# Side-chain swaps in a minibinder against a bacterial nuclease-domain protein

How can a small protein grip a surface that mixes aromatic rings with acidic and basic side chains? Covering rings is favorable, but charged and polar groups that lose water need new partners. Here a 78-residue minibinder faces such a site on a bacterial Phage-Barnase-EndoU-ColicinE5/D-RelE like nuclease 2 domain-containing protein.

Target: MANIPVWLPEMISTDGEWNTVLDCLHGIFKTDFIEGRPSLNNAKVWWDKRTLDGDRYEEGFWHLISKNDDTTRERLFDPRRAERLPWCRPSIDHFDDNAVKFWDYKVSNSRIETYLWLEDFHYVVVFQKRKHRIGTVYFLLTGYYVDGVTSRRNLRRKYEKREI

Starting binder: MRSERGLAFRRRRGAAERRGDVLLKLVRREAKWYLRLVDERTGEILAEVELGDSFTNAAMDAAYDVLMEFLEEYEARR

This is the structural model for those sequences.
Amino acid sequence: MANIPVWLPEMISTDGEWNTVLDCLHGIFKTDFIEGRPSLNNAKVWWDKRTLDGDRYEEGFWHLISKNDDTTRERLFDPRRAERLPWCRPSIDHFDDNAVKFWDYKVSNSRIETYLWLEDFHYVVVFQKRKHRIGTVYFLLTGYYVDGVTSRRNLRRKYEKREI
Amino acid sequence: MRSERGLAFRRRRGAAERRGDVLLKLVRREAKWYLRLVDERTGEILAEVELGDSFTNAAMDAAYDVLMEFLEEYEARR
């Protein structure tokens, strides 16, 4: 049993009235990302700030509490992601802790993805690493829960093929 | 009195509740929530209830009950 890092907060309960839960989740995102100005390894972290189709919250927020349906590609609420939302910012802040695997994976000649994996806690944060005129920028893509044998094996294979 | 079935659905592991080869899903599309029954094998939407941009647990429970009645009739005809 792995020791819980002191910086890893408790998961948030998704019990209660739906709109209260949703507002609470966005409050965490607001504190941690909108107001918190996160950085990863001395580089800025960006996220998708768009609100699409008149929706009231940012796409970057939705990617942290939902996933795409395998068949329709529509947004499915994912309670396993949502309850772990409080972990996203601390995982970024503590990227160099022994509990976190942090690596770059070259997807193609023009695309590098960066991973933070709390392996013992089944939580993954993924970025696109971008070169910008002001330096490196990490664009937050998603945060997700992974505990299946196949999914963990695939993620470990990416880690084994890491750059550097 | 509120039904706890809607709350139990939202707390389940993963994004969907399975009932045989039919899935119950909470989907967001075009700024609205939908509670939906889907045939897992074909991807066909069998039934859905629009919950809107926001909804109460009572509305979720009512939608859940409507869909469970549909599912009972659907399974009786298969």

All structures, and all verdicts on whether binding rises, falls or holds, are computed rather than measured. Each candidate modifies the current lead, initially the starting binder.

## E to R at position 72

Problem: The binder's helical E72 has no lasting target contact. Does reversing its charge matter?

Solution: The candidate is predicted to bind better and becomes the current lead. R72 also lacks a steady partner, so contacts do not explain the gain.

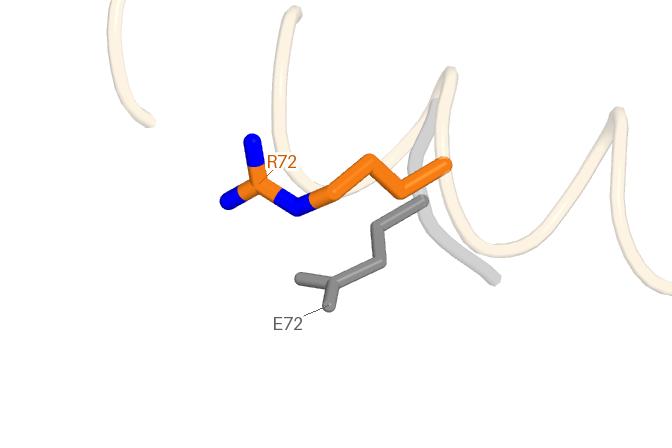
E to R at position 72, old side chain gray and new orange, with no target residue (otherwise blue) near enough to draw. The close-ups each come from a single predicted structure, whose polar contacts are dashed; the text follows the consensus of the predictions, so the two can differ.

## A to L at position 62, L to Y at position 71

Problem: Neither helical residue steadily touches the target. What does enlarging both do?

Solution: Predicted binding is about the same, and neither swap is kept. The new side chains likewise find no regular partner.

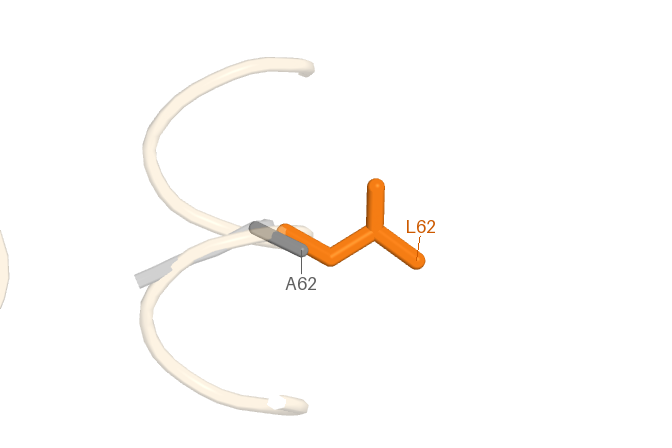
A to L at position 62, with no target residue nearby.

## L to F at position 67

Problem: The binder's helical L67 makes no consistent target contact. How does a ring fare here?

Solution: The prediction hardly changes, so the current lead stays. F67 remains unengaged, while binder L26 gains packing against target W18 and binder L7 loses it against target D15.

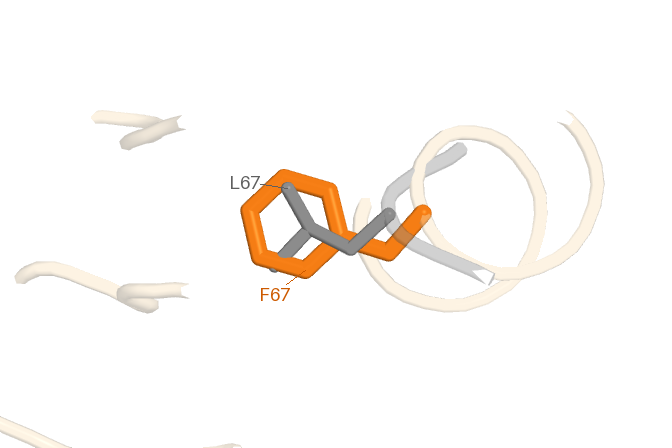
L to F at position 67, without target neighbors.

## R to Y at positions 11, 13 and 36

Problem: Binder R11 and R36 form salt bridges with target D15 and E74 respectively, while binder R13 grazes target R80. Can tyrosines serve?

Solution: This candidate is predicted to bind far worse and is dropped. It cannot be placed reliably on the target, plausibly because neutral tyrosines cannot preserve the bridges.

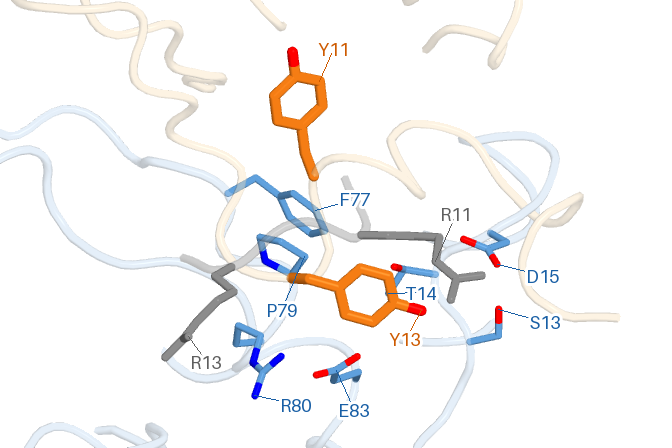
R to Y at positions 11 and 13, overlaid on the earlier pose near target D15, F77 and R80.

## R to Y at position 12, A to H at position 15

Problem: In a binder loop, R12 brushes target P79 and R80, and A15 rests against target K67, L76 and D78. What do rings change?

Solution: Binding is predicted to be worse, so both swaps are discarded. Y12 skims target P79, and H15 hydrogen-bonds to target K67. However, binder R10 loses its hold on target T14, G16 and W18, which may outweigh that bond.

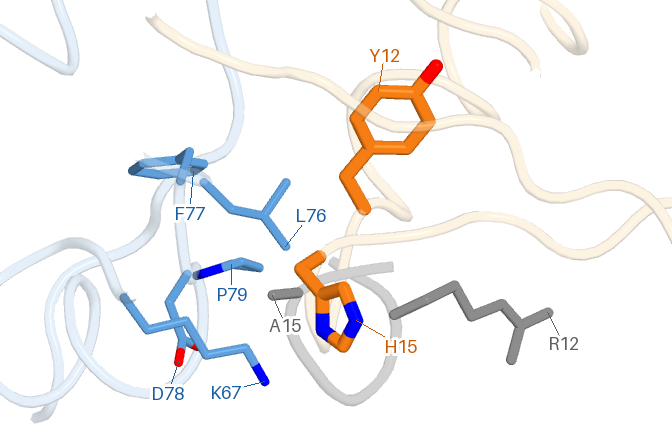
R to Y at position 12 and A to H at position 15, near target K67, L76 and P79.

## L to E at position 7

Problem: Binder loop residue L7 lies against target D15. What happens with an acid here?

Solution: The candidate is predicted to bind far worse and is set aside. E7 has no steady contact, and binder R10 again releases target T14, G16 and W18. Repulsion from target D15 probably displaces the loop.

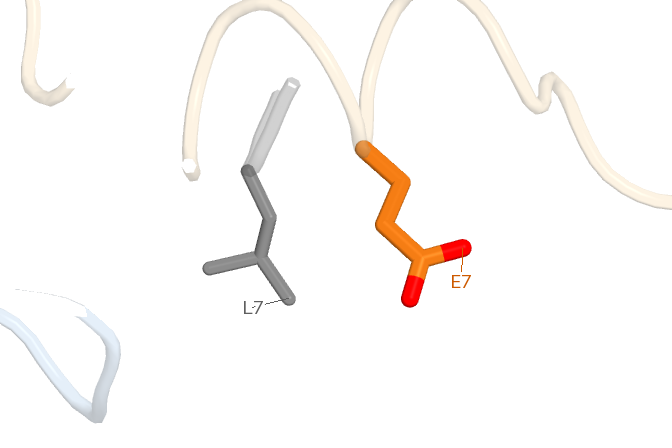
L to E at position 7, with the old binder overlaid on the new pose and no target residue nearby.

## R to V at position 12, V to P at position 27

Problem: Binder R12 lightly touches target P79 and R80, while V27, in the binder's second strand, packs against target E74. How do valine and proline compare?

Solution: Far worse binding is predicted, and the current lead stands. No dependable complex emerges. Proline may distort the strand between binder L26 and R28, whose backbones hydrogen-bond to target F77 and R75, though its effect is not isolated.

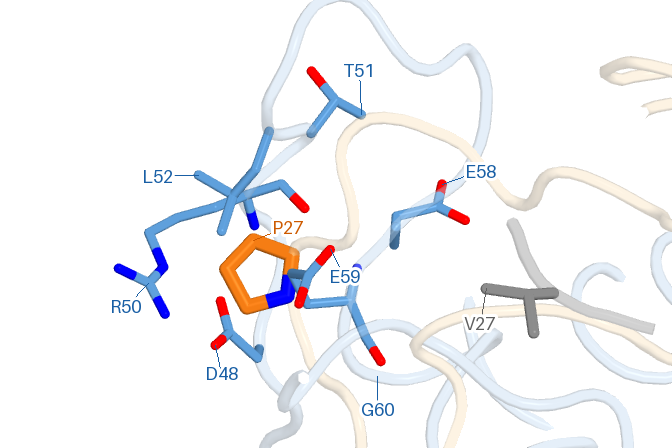
V to P at position 27, overlaid on the earlier pose, with target D48, R50 and E58 among those drawn.

## R to Y at position 29, S to T at position 54

Problem: Binder strand residue R29 packs and forms a salt bridge with target E74, and loop residue S54 grazes target N19. What follows from swapping both?

Solution: The pair is predicted to bind far worse and is abandoned. Its placement is uncertain. Losing the bridge seems a likelier cause than adding a methyl group, but either could contribute.

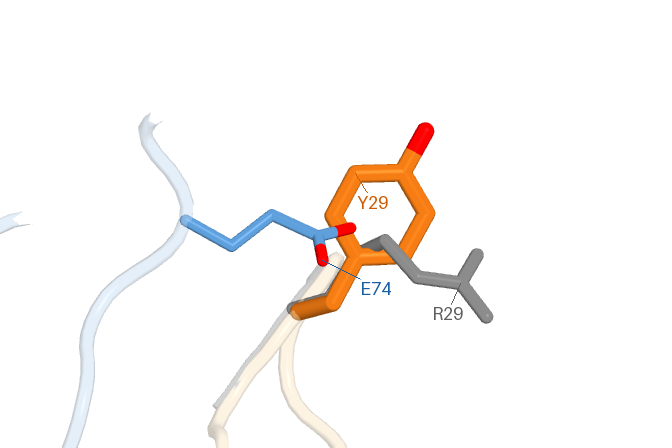
R to Y at position 29, superimposed on the earlier pose beside target E74.

## R to D at position 10, E to H at position 30, W to V at position 33

Problem: Binder R10 hydrogen-bonds to the target backbone at T14 and G16. Binder E30 brushes target D53, and binder W33 nestles against target W18, W62 and F77. How do the replacements fare?

Solution: Predicted binding is far worse, and none is kept. The candidate has no trustworthy pose. Valine probably underfills the aromatic patch, and aspartate may repel target D15.

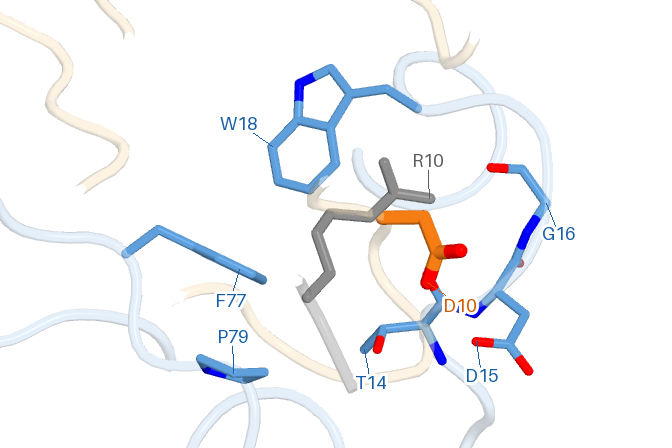
R to D at position 10, overlaid on the earlier pose near target T14, D15, G16 and W18.

## K to Y at position 25, L to F at position 67, Y to R at position 74

Problem: Binder strand residue K25 forms a salt bridge with target D69 and touches target L76. The binder's helical L67 and Y74 lack steady target contacts. What does this combination do?

Solution: It is predicted to bind better, and all three swaps enter the current lead. Y25 gives up the bridge but keeps target L76, whose hydrophobic side chain may suit a ring. Binder L26 gains target W18, while binder L7 and R10 lose contacts with target T14 to G16. F67 alone makes little difference, and no single swap can claim the gain.

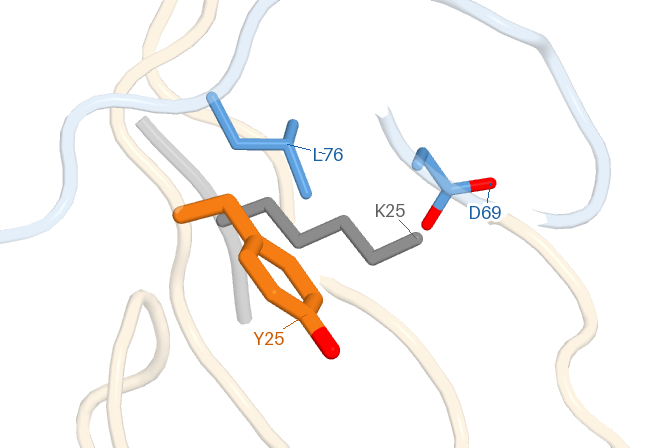
K to Y at position 25, beside target D69 and L76.

## D to W at position 53

Problem: Binder loop residue D53 pairs with target R56 but sits near the like-charged target D55. How does tryptophan compare?

Solution: The candidate is predicted to bind worse, so aspartate stays. W53 finds no steady contact, suggesting that the salt bridge is worth more than relief from repulsion.

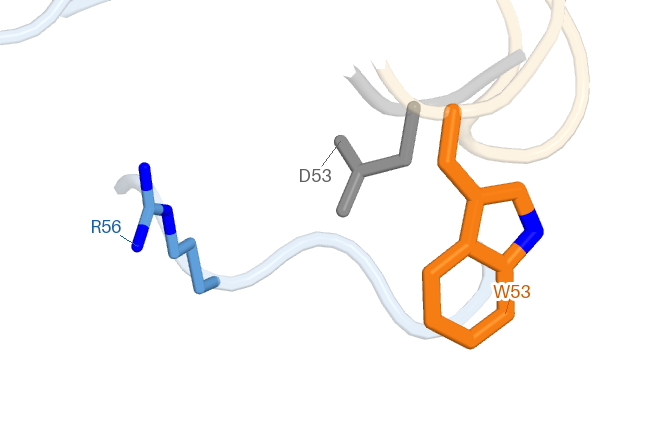
D to W at position 53, with target R56.

## A to Y at position 31

Problem: Binder A31, in the loop between two strands, sits against target D55. What does tyrosine do here?

Solution: Binding is predicted to be far worse, and alanine remains. No reliable arrangement is found, perhaps because the ring crowds the target's loop.

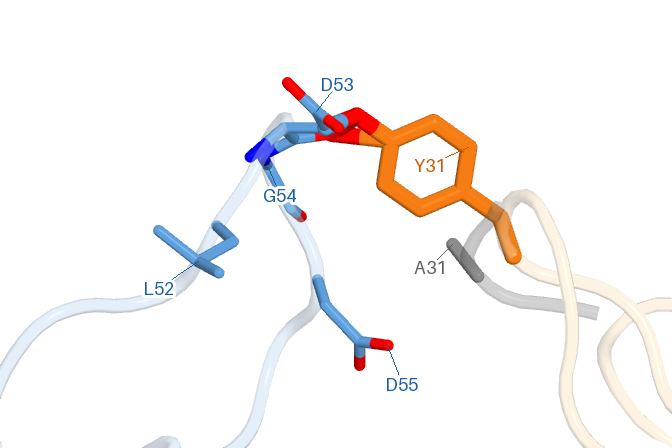
A to Y at position 31, overlaid on the earlier pose beside target L52 to D55.

## F to M at position 9, F to K at position 55, N to E at position 57

Problem: Binder F9 has no steady target partner. Binder F55 packs against target W18, and N57, in the binder's helix, hydrogen-bonds with target G16, E17 and W18. What results from changing all three?

Solution: The candidate is predicted to bind far worse and is discarded. The binder shifts, M9 and E57 lack steady contacts, K55 only grazes target E17, and the bridge to target R56 breaks. Lost packing and hydrogen bonds may both contribute.

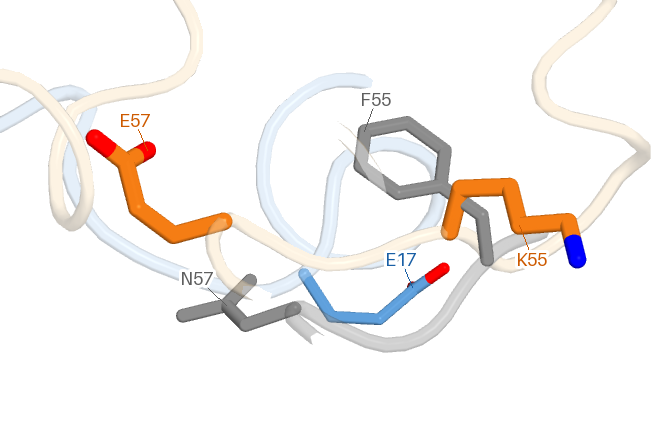
F to K at position 55 and N to E at position 57 near target E17, with the old binder overlaid on the new pose.

## A to R at position 8, L to Y at position 71

Problem: Binder loop residue A8 skims target T14 and D15, while helical L71 has no regular target contact. Do larger residues matter?

Solution: Better binding is predicted, and both swaps carry forward. R8 merely brushes target D15, and Y71 remains unengaged. Attraction to the target's acidic loop is plausible, but the contacts leave the gain unexplained.

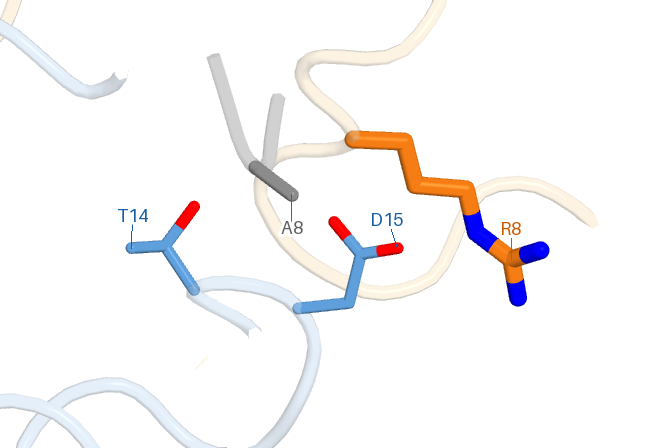
A to R at position 8, near target T14 and D15.

## L to M at position 7, N to S at position 57

Problem: Binder L7 now only grazes target D15, and binder N57 still bonds with target G16 to W18. Can similar side chains substitute?

Solution: This candidate is predicted to bind far worse and is dropped. Neither replacement holds a steady contact, and binder F9 and D53 lose their partners. Serine may be too short to reproduce asparagine's hydrogen bonds.

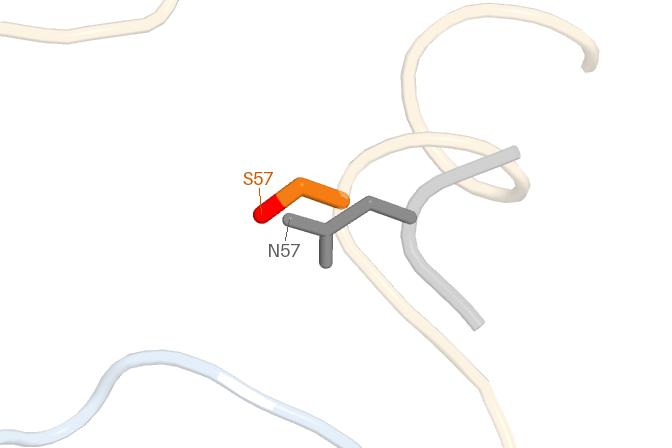
N to S at position 57, with the old binder overlaid on the new pose and no target residue nearby.

## F to Y at position 9, E to Y at position 30, I to M at position 45

Problem: In the binder's loops, F9 now packs against target F77 and P79, E30 brushes target D53, and I45 skims target T72. What is the net effect?

Solution: Predicted binding is worse, leaving the current lead unchanged. Y30 settles against target D53, but Y9 and M45 lack steady contacts. The added hydroxyl at position 9 may suit the hydrophobic patch poorly.

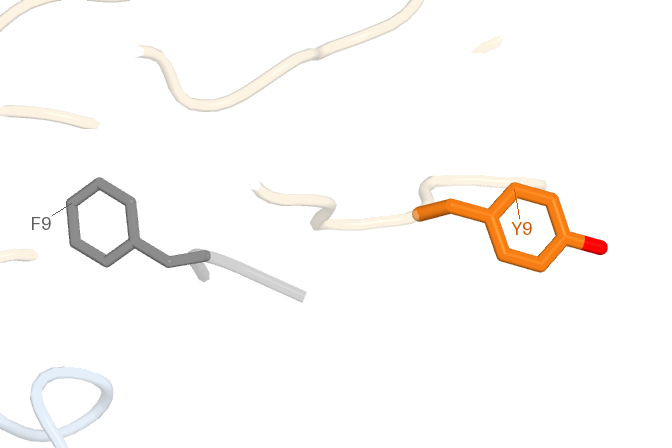
F to Y at position 9, with the old binder overlaid on the new pose and no target neighbors drawn.

## The resulting design

The best design, predicted to bind far better than the start, carries R8, Y25, F67, Y71, R72 and R74.

Final binder: MRSERGLRFRRRRGAAERRGDVLLYLVRREAKWYLRLVDERTGEILAEVELGDSFTNAAMDAAYDVFMEFYREREARR

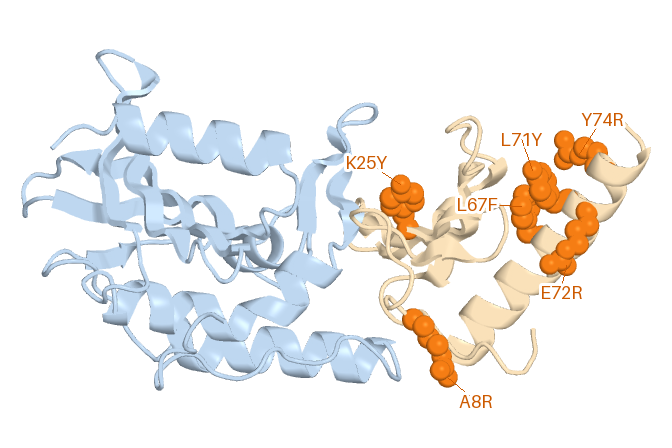
The final complex, target pale blue and binder pale orange, with changed side chains as orange spheres.

The predictions favor a binder strand whose backbone at positions 26 and 28 pairs with target F77 and R75. Around it they favor binder aromatics: W33 and F55 against target W18, F9 against target F77 and P79, and Y25 against target L76. They also favor matched charges, with binder R29 and R36 at target E74, binder R28 at target D55 and binder D53 at target R56, plus an amide at binder position 57 for the target backbone. Most of these preferences rest on modelled contacts or combined swaps.

Single swaps argue against an acid at binder position 7, bulk at 31 and trading the acid at 53 for tryptophan. Less directly, the predictions discourage proline in the pairing strand and shrinking binder W33.